The target was the GSKIP domain-containing protein from Cicadellidae.

Target sequence: MEEDQDWDAEAVAVIKDIEPHVKDIRVSSVVPASEGICLNITTLEGQDLCVLLGPSGFSLIGNVHDNVSLDKTNQVFYETPYAFLSSVSPSYVQSFGNLLIKKLNELKESNLNELNEHE

Starting minibinder: DFLRELQSLVRGFRAGVRAYSDEMIREVVRVLEEGHPRLVDAIPENAAQFEDEEERREFLAFGEDVLEEIQELIRAAKRYLASQ

This is the structural model for those sequences.
């Protein structure tokens, strides 16, 4: 965690990384009482979750979208969204691992002369 | 954008390594070790395409970061497998 934190930009980055491995992920209408931003996730299994992305990391705050339904006294913080989803969604785990292997096989078999040129 | 996508995947796999089967972990390590030398060579080759020196330097630094993260994933995965 560093100086200036743009939680909207952090949320966009997280959504981009996670989106292929869940049914839905988007910014929640929940406004956190503390610093951060809340996200709604629907796992590939169909489980709806509301999470907080904040300075302490990622935490589950509700078992439905747009709702804080969980007690803070048992709150578990994950350093990354990947660790969180790996703990709750077996289909996420499989999807993510398969994509990594696919990308690595592309590295092994392809011409890498074009690693870089993007906007 | 291949390097950025690869970096994100490496970070995600490392963070959740305990959730994967030993077979998946071994396959990832195998493919990483096979691909790493290709990437080591490709990064400076692609950096040479930048005419702006600052962009070239930034690309090289980013590539070095990705290479180090790959090595750290390999080390962490091997340590985890040895502990099973």
């Amino acid at each position: 965690m560093e100086e200036d934190q743009d939680w909207d930009a952090e949320a966009v980055a997280v959504i981009k990384d996670i989106e292929p491995h869940v049914k839905d992920i988007r910014v929640s209408s929940v406004v956190p009482a503390s610093e951060g931003i809340c996200l709604n996730i629907t796992t590939l299994e169909g489980q709806d979750l509301c999470v907080l992305l904040g300075p302490s990391g990622f935490s589950l705050i509700g078992n439905v979208h747009d709702n804080v339904s969980l007690d803070k006294t048992n709150q578990v913080f994950y350093e990354t969204p990947y660790a969180f989803l790996s703990s709750v969604s077996p289909s996420y785990v499989q999807s993510f691992g398969n994509l990594l292997i696919k990308k690595l096989n592309e590295l092994k078999e392809s011409n890498l002369n074009e690693l870089n040129e993007h906007e | 954008d291949f390097l950025r996508e690869l970096q994100s995947l490496v970070r995600g796999f490392r963070a959740g390594v305990r959730a994967y089967s030993d077979e998946m972990i071994r396959e990832v390590v195998r493919v990483l070790e096979e691909g790493h030398p290709r990437l080591v060579d490709a990064i400076p080759e692609n950096a040479a395409q930048f005419e702006d020196e600052e962009e070239r330097r930034e690309f090289l630094a980013f590539g070095e970061d990705v290479l180090e993260e790959i090595q750290e994933l390999i080390r962490a995965a091997k340590r985890y497998l040895a502990s099973q």

Every structure and binding effect here came from a prediction model, so each is a plausible guess rather than a measurement.

The first variant made the change p.Val31Leu in helix 2 of a binder that had no reliable placement on the target. It was predicted to bind far more tightly and became the running best. Leu31 lay against target Ile101 and Leu104; leucine's longer reach and greater preference for helices probably helped seat it on this hydrophobic patch.

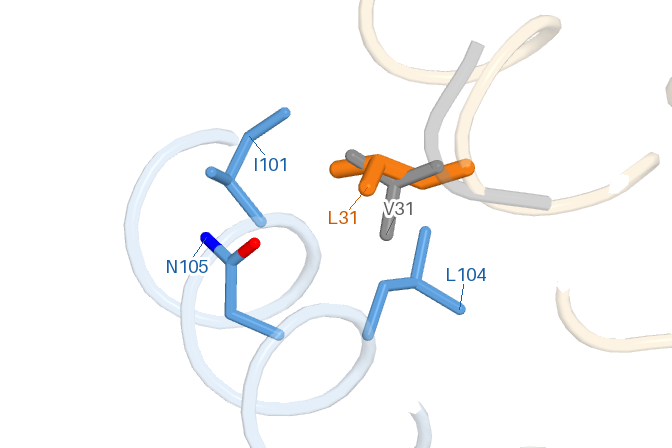
The p.Val31Leu change, with the old side chain gray, the new one orange, and target Ile101, Leu104 and Asn105 blue. These views use one predicted model apiece and draw its polar contacts as dashes; some don't hold up in repeat predictions, and the text doesn't count them.

Next came p.Phe2Pro and p.Gly35Leu. Phe2 had touched target Leu107 and Leu115, sharing a backbone hydrogen bond with the latter, while Gly35 grazed Leu107. The modelled interaction got stronger, and both changes were kept. Pro2 retained only the Leu115 packing, while binder Leu35 and Leu6 covered Leu107. Replacing glycine may have filled a gap and steadied helix 2, though neither change was tested alone.

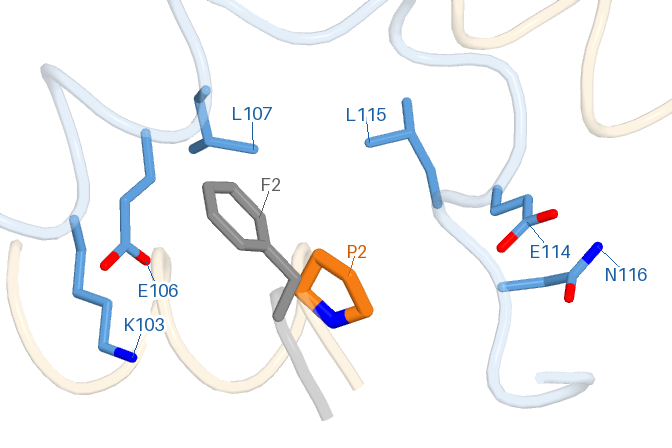
The p.Phe2Pro change near target Leu107 and Leu115.

The changes p.Leu3Arg, p.Gly12Leu and p.Phe13Ile altered helix 1, where Leu3 had brushed target Leu115, Gly12 had skimmed Tyr82 and Phe96, and Phe13 had rested on Gly97 and Leu100. Predicted binding became far weaker. No reliable pose remained, perhaps because Leu12 crowded a close approach or Ile13 could not replace the aromatic ring.

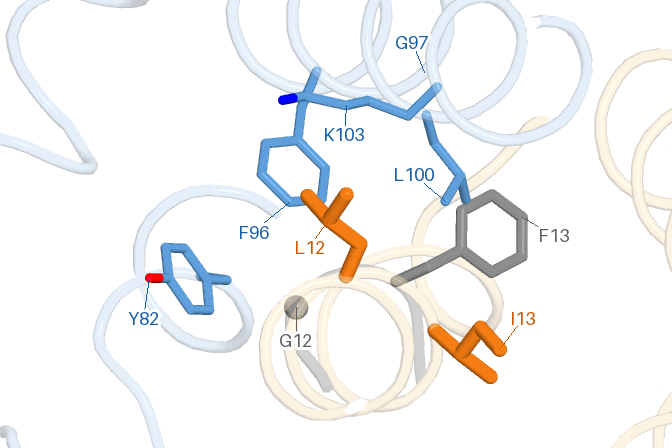
The p.Gly12Leu and p.Phe13Ile changes beside target Tyr82, Phe96, Gly97 and Leu100.

Another variant combined p.Arg4Lys, p.Gln49Asn and p.Phe50Tyr. Arg4 had formed a salt bridge with target Glu117, Gln49 had hydrogen-bonded to Asn116 and the Asn113 backbone, and Phe50 had leaned on Asn116. Predicted binding hardly moved, leaving the running best in place. Tyr50 kept its packing, but those polar bonds vanished, suggesting that they contributed little.

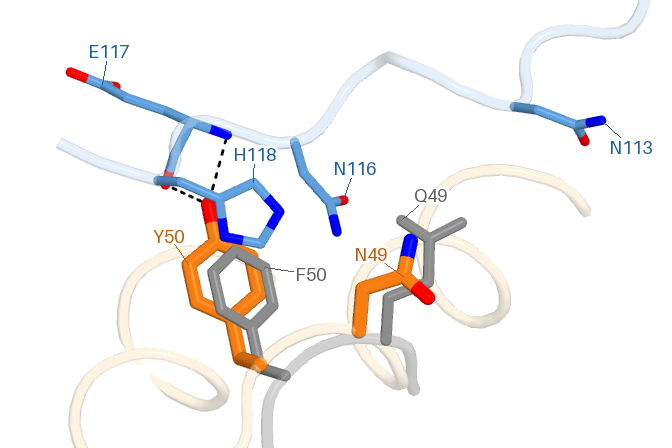
The p.Gln49Asn and p.Phe50Tyr changes near target Asn113, Asn116 and His118.

Then p.Tyr20Phe, p.Leu31Ile and p.Asn46Glu were tried together. Tyr20 had contacted target Val93 and Gly97, Leu31 had met Leu104 and Asn105, and Asn46 had hydrogen-bonded to the backbone of Leu112, Glu114 and Leu115. The combination was predicted to impair binding severely. Phe20 kept its neighbours and added target Phe96, Ile31 traded Asn105 for Lys108, and Glu46 lost the hydrogen bonds. Glutamate's side chain cannot donate to backbone carbonyls, a plausible cause, although β-branching at position 31 may also have hurt.

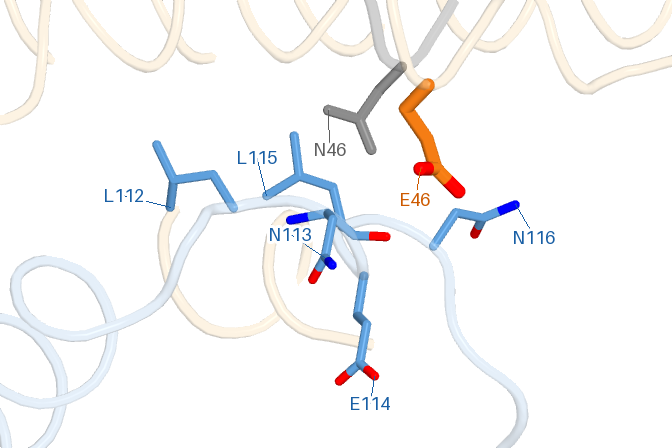
The p.Asn46Glu change beside target residues Leu112 to Asn116.

On its own, p.Gln49His replaced the glutamine bonded to target Asn113 and Asn116. The modelled interaction stayed about as strong. His49 only grazed Asn113, again implying that these hydrogen bonds were dispensable.

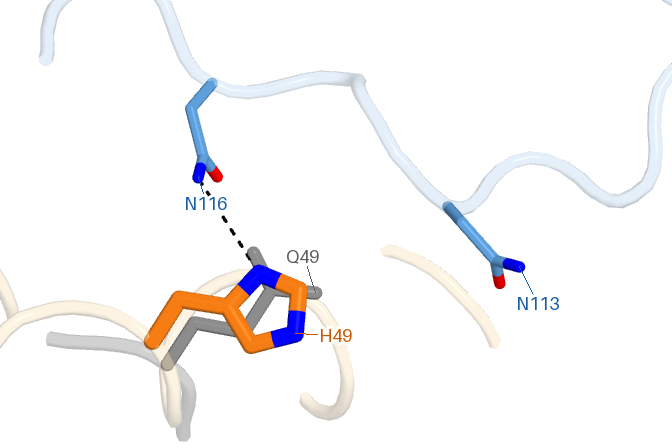
The p.Gln49His change with target Asn113 and Asn116.

The pair p.Glu27Phe and p.Phe50Val changed residues lying against target Ile101 and Asn116, respectively. Predicted affinity was essentially unchanged. Phe27 still met Ile101, while Val50 scarcely reached Asn116, so neither site seemed to demand a ring.

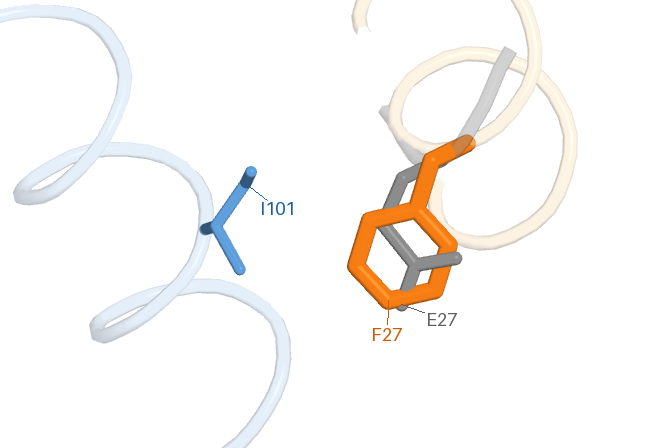
The p.Glu27Phe change beside target Ile101.

With p.Ala19Met and p.Arg38Tyr, the outgoing alanine had touched target Val93, and the arginine had lain on Leu112 while hydrogen-bonding to the Lys108 and Ser110 backbone. This variant was predicted to bind more weakly. Met19 still touched Val93, but Tyr38 merely brushed Leu112. Either the lost bonds or poorly accommodated bulk could have been responsible.

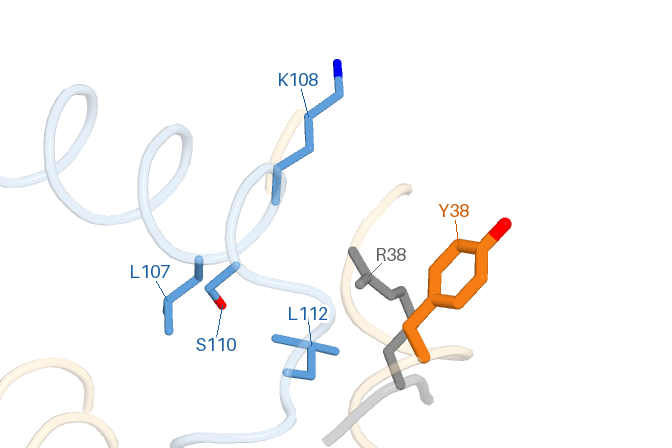
The p.Arg38Tyr change near target Lys108, Ser110 and Leu112.

The single change p.Leu35Lys replaced a leucine resting on target Leu107. It made no appreciable difference to predicted binding. Lys35 lay along target Leu104 and Leu107 and hydrogen-bonded to the latter's backbone, its aliphatic stem apparently standing in for leucine.

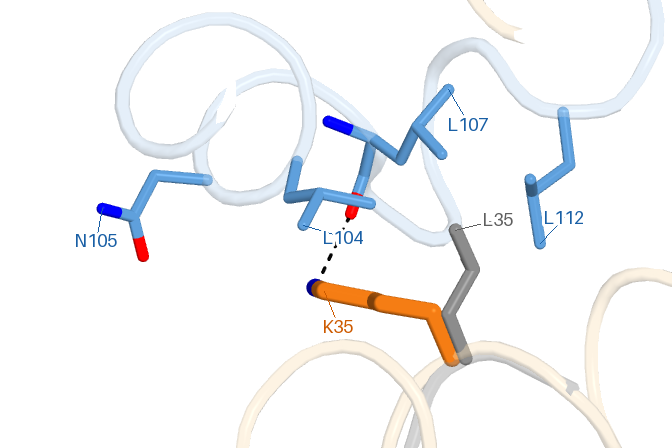
The p.Leu35Lys change beside target Leu104 and Leu107.

The changes p.Leu9Met, p.Tyr20Lys and p.Leu31Ser followed. Leu9 had nestled among target Phe96, Leu99, Leu100 and Lys103, with Tyr20 on Val93 and Gly97, and Leu31 on Leu104 and Asn105. The modelled interaction got far weaker. The binder could no longer be placed with confidence, probably because it had lost too much hydrophobic surface, though no single change could be blamed.

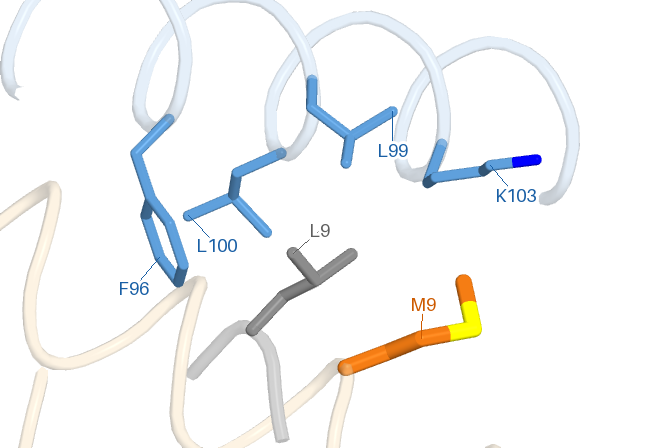
The p.Leu9Met change, with the variant laid onto the earlier design's pose, among target Phe96, Leu99, Leu100 and Lys103.

A further variant carried p.Leu9Tyr, p.Leu35Tyr and p.Ile43Tyr. Leu9 had occupied that same cluster, Leu35 had contacted target Leu107, and Ile43 had just reached Leu115. Together they were predicted to impair binding. All three tyrosines made contact, but Tyr9 lost target Lys103 and binder Phe59 lost Leu115, hinting that the larger rings disturbed the fit.

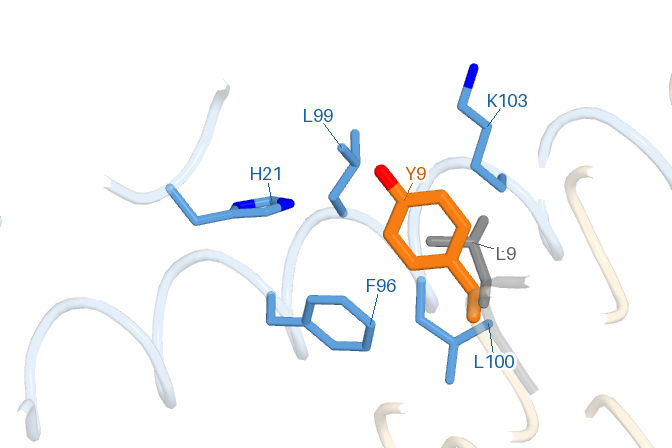
The p.Leu9Tyr change among target Phe96, Leu99, Leu100 and Lys103.

Next, p.Met24Trp replaced a methionine lying over target Gly97 and Ile101. Binding was predicted to stay much the same. Trp24 added target Asn98 while binder Phe13 lost Gly97, so gains and losses may have cancelled.

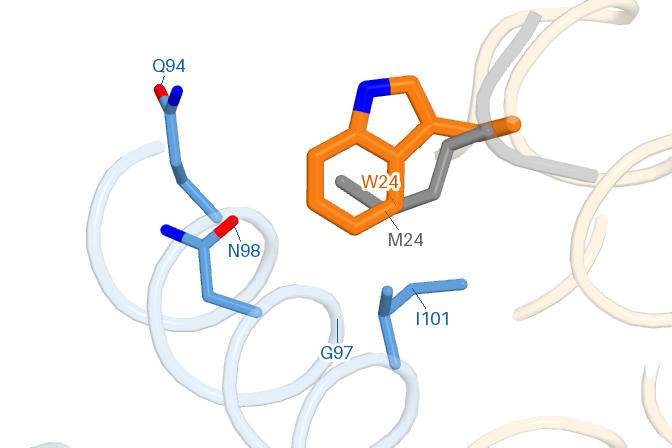
The p.Met24Trp change near target Gly97, Asn98 and Ile101.

The same p.Met24Trp was then joined by p.Arg4Pro and p.Leu35His, at positions that had engaged target Glu117 and Leu107. The modelled interaction weakened. Trp24 also reached target Gln94, His35 met Leu104, Leu107 and Lys108, and Pro4 made no lasting contact. Since tryptophan alone had been neutral, the likelier causes were proline distorting helix 1 or a polar ring sitting among leucines.

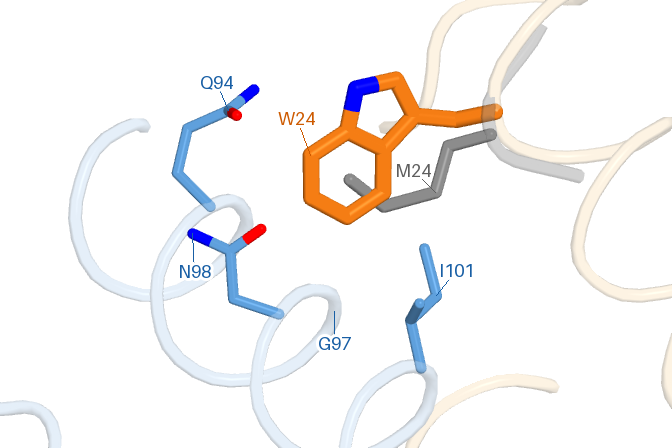
The p.Met24Trp change with target Gln94, Gly97, Asn98 and Ile101.

At the binder's N-terminal end came p.Asp1Ser, p.Arg4Glu and p.Ser8Arg. Asp1 had sat near the like charge of target Glu117, Arg4 had paired with that glutamate, and Ser8 had grazed Phe96. This variant was predicted to bind more tightly, and all three changes entered the running best. Ser1 settled against target Asn116, Glu4 had no steady partner, and Arg8 brushed Asp17 and Phe96, while binder Leu3 gained a backbone hydrogen bond with target Leu115. Removing the repulsion at position 1 may have let the target's tail lie closer, but that change was not isolated.

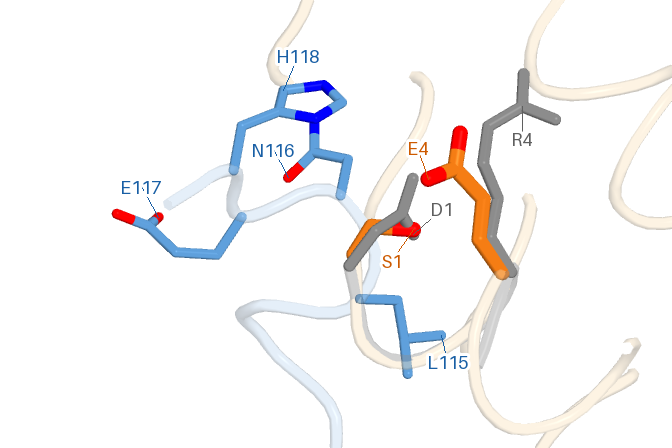
The p.Asp1Ser and p.Arg4Glu changes near target Leu115, Asn116 and Glu117.

The pair p.Met24Ile and p.Glu34Ala altered the methionine on target Gly97 and Ile101 and a glutamate salt-bridged to Lys108. Predicted binding held level. Ile24 kept only Ile101 and Ala34 had no stable contact, suggesting that this salt bridge was also expendable.

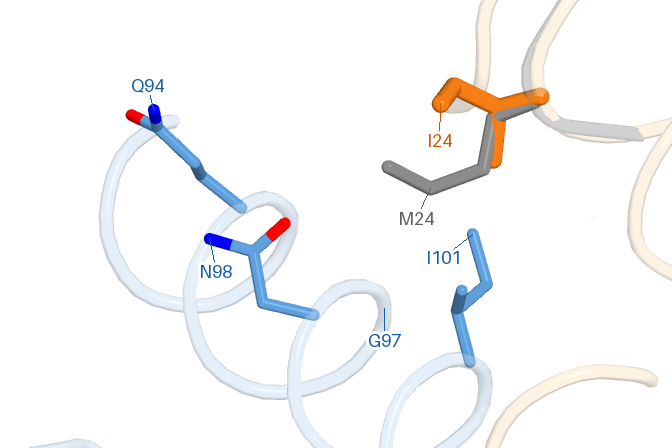
The p.Met24Ile change beside target Gly97 and Ile101.

Alone, p.Arg38Leu replaced the arginine that touched target Leu112 and bonded to the Lys108 and Ser110 backbone. The modelled interaction was little affected. Leu38 only skimmed Lys108 and Leu112, so lost hydrogen bonds probably did not explain the earlier result with Met19 and Tyr38.

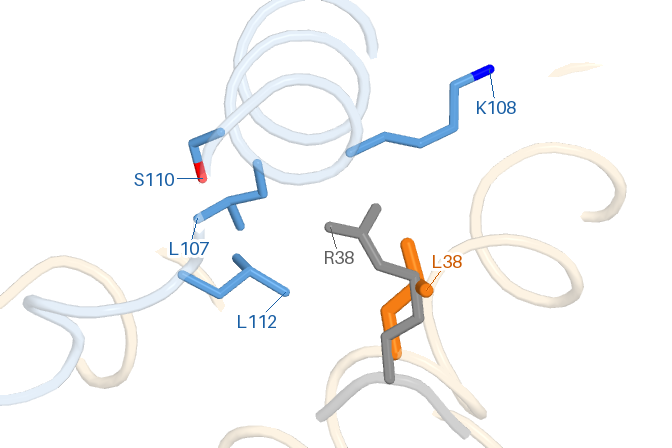
The p.Arg38Leu change near target Lys108, Ser110 and Leu112.

The changes p.Ala19Leu and p.Leu35Ile involved an alanine against target Ser86 and Val93 and a leucine against Leu107 and Leu112. They were predicted to impair binding. Both new residues kept the same partners, so the contacts offered no explanation. Both variants that enlarged position 19 had fared worse, hinting at limited room, though isoleucine might also have suited helix 2 less well.

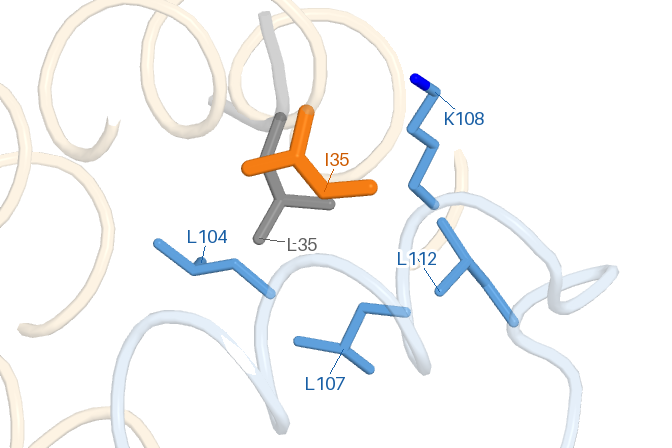
The p.Leu35Ile change beside target Leu107 and Leu112.

The best design overall carried p.Asp1Ser, p.Phe2Pro, p.Arg4Glu, p.Ser8Arg, p.Val31Leu and p.Gly35Leu, and was predicted to bind far more tightly than the start.

Its sequence: SPLEELQRLVRGFRAGVRAYSDEMIREVVRLLEELHPRLVDAIPENAAQFEDEEERREFLAFGEDVLEEIQELIRAAKRYLASQ

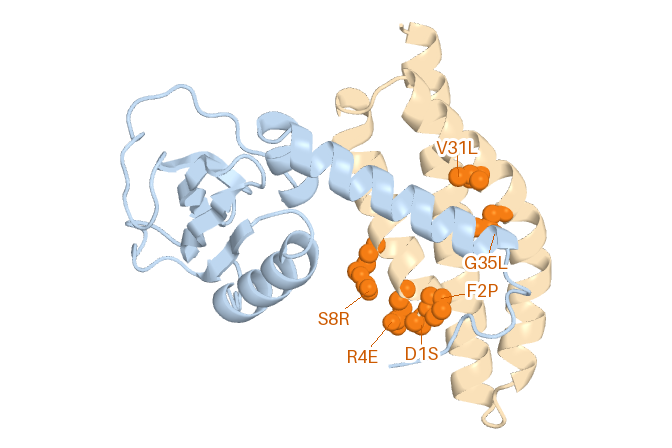
The whole final complex, with the target pale blue, the binder pale orange, and side chains differing from the start as orange spheres.

The predictions favored a binder that laid well-fitted hydrophobic side chains along the target helix from Val93 to Lys108. Leucine at binder position 31, against target Leu104, had the clearest support. Position 35 suited leucine or the long stem of lysine against target Leu107. Evidence from combined changes also favored keeping binder Leu9, Phe13 and an aromatic residue at 20, small residues at 12 and 19, Asn46 to bond with the backbone of the target's tail, and an uncharged side chain at position 1 near target Glu117. Binder positions 24, 27, 34, 49 and 50 tolerated the substitutions tried, and 38 accepted leucine. The predictions argued against short, polar or β-branched residues at 31 and, less certainly, against rings at 9 or 35, bulk at 12 or 19, proline at 4 and a carboxylate at 46.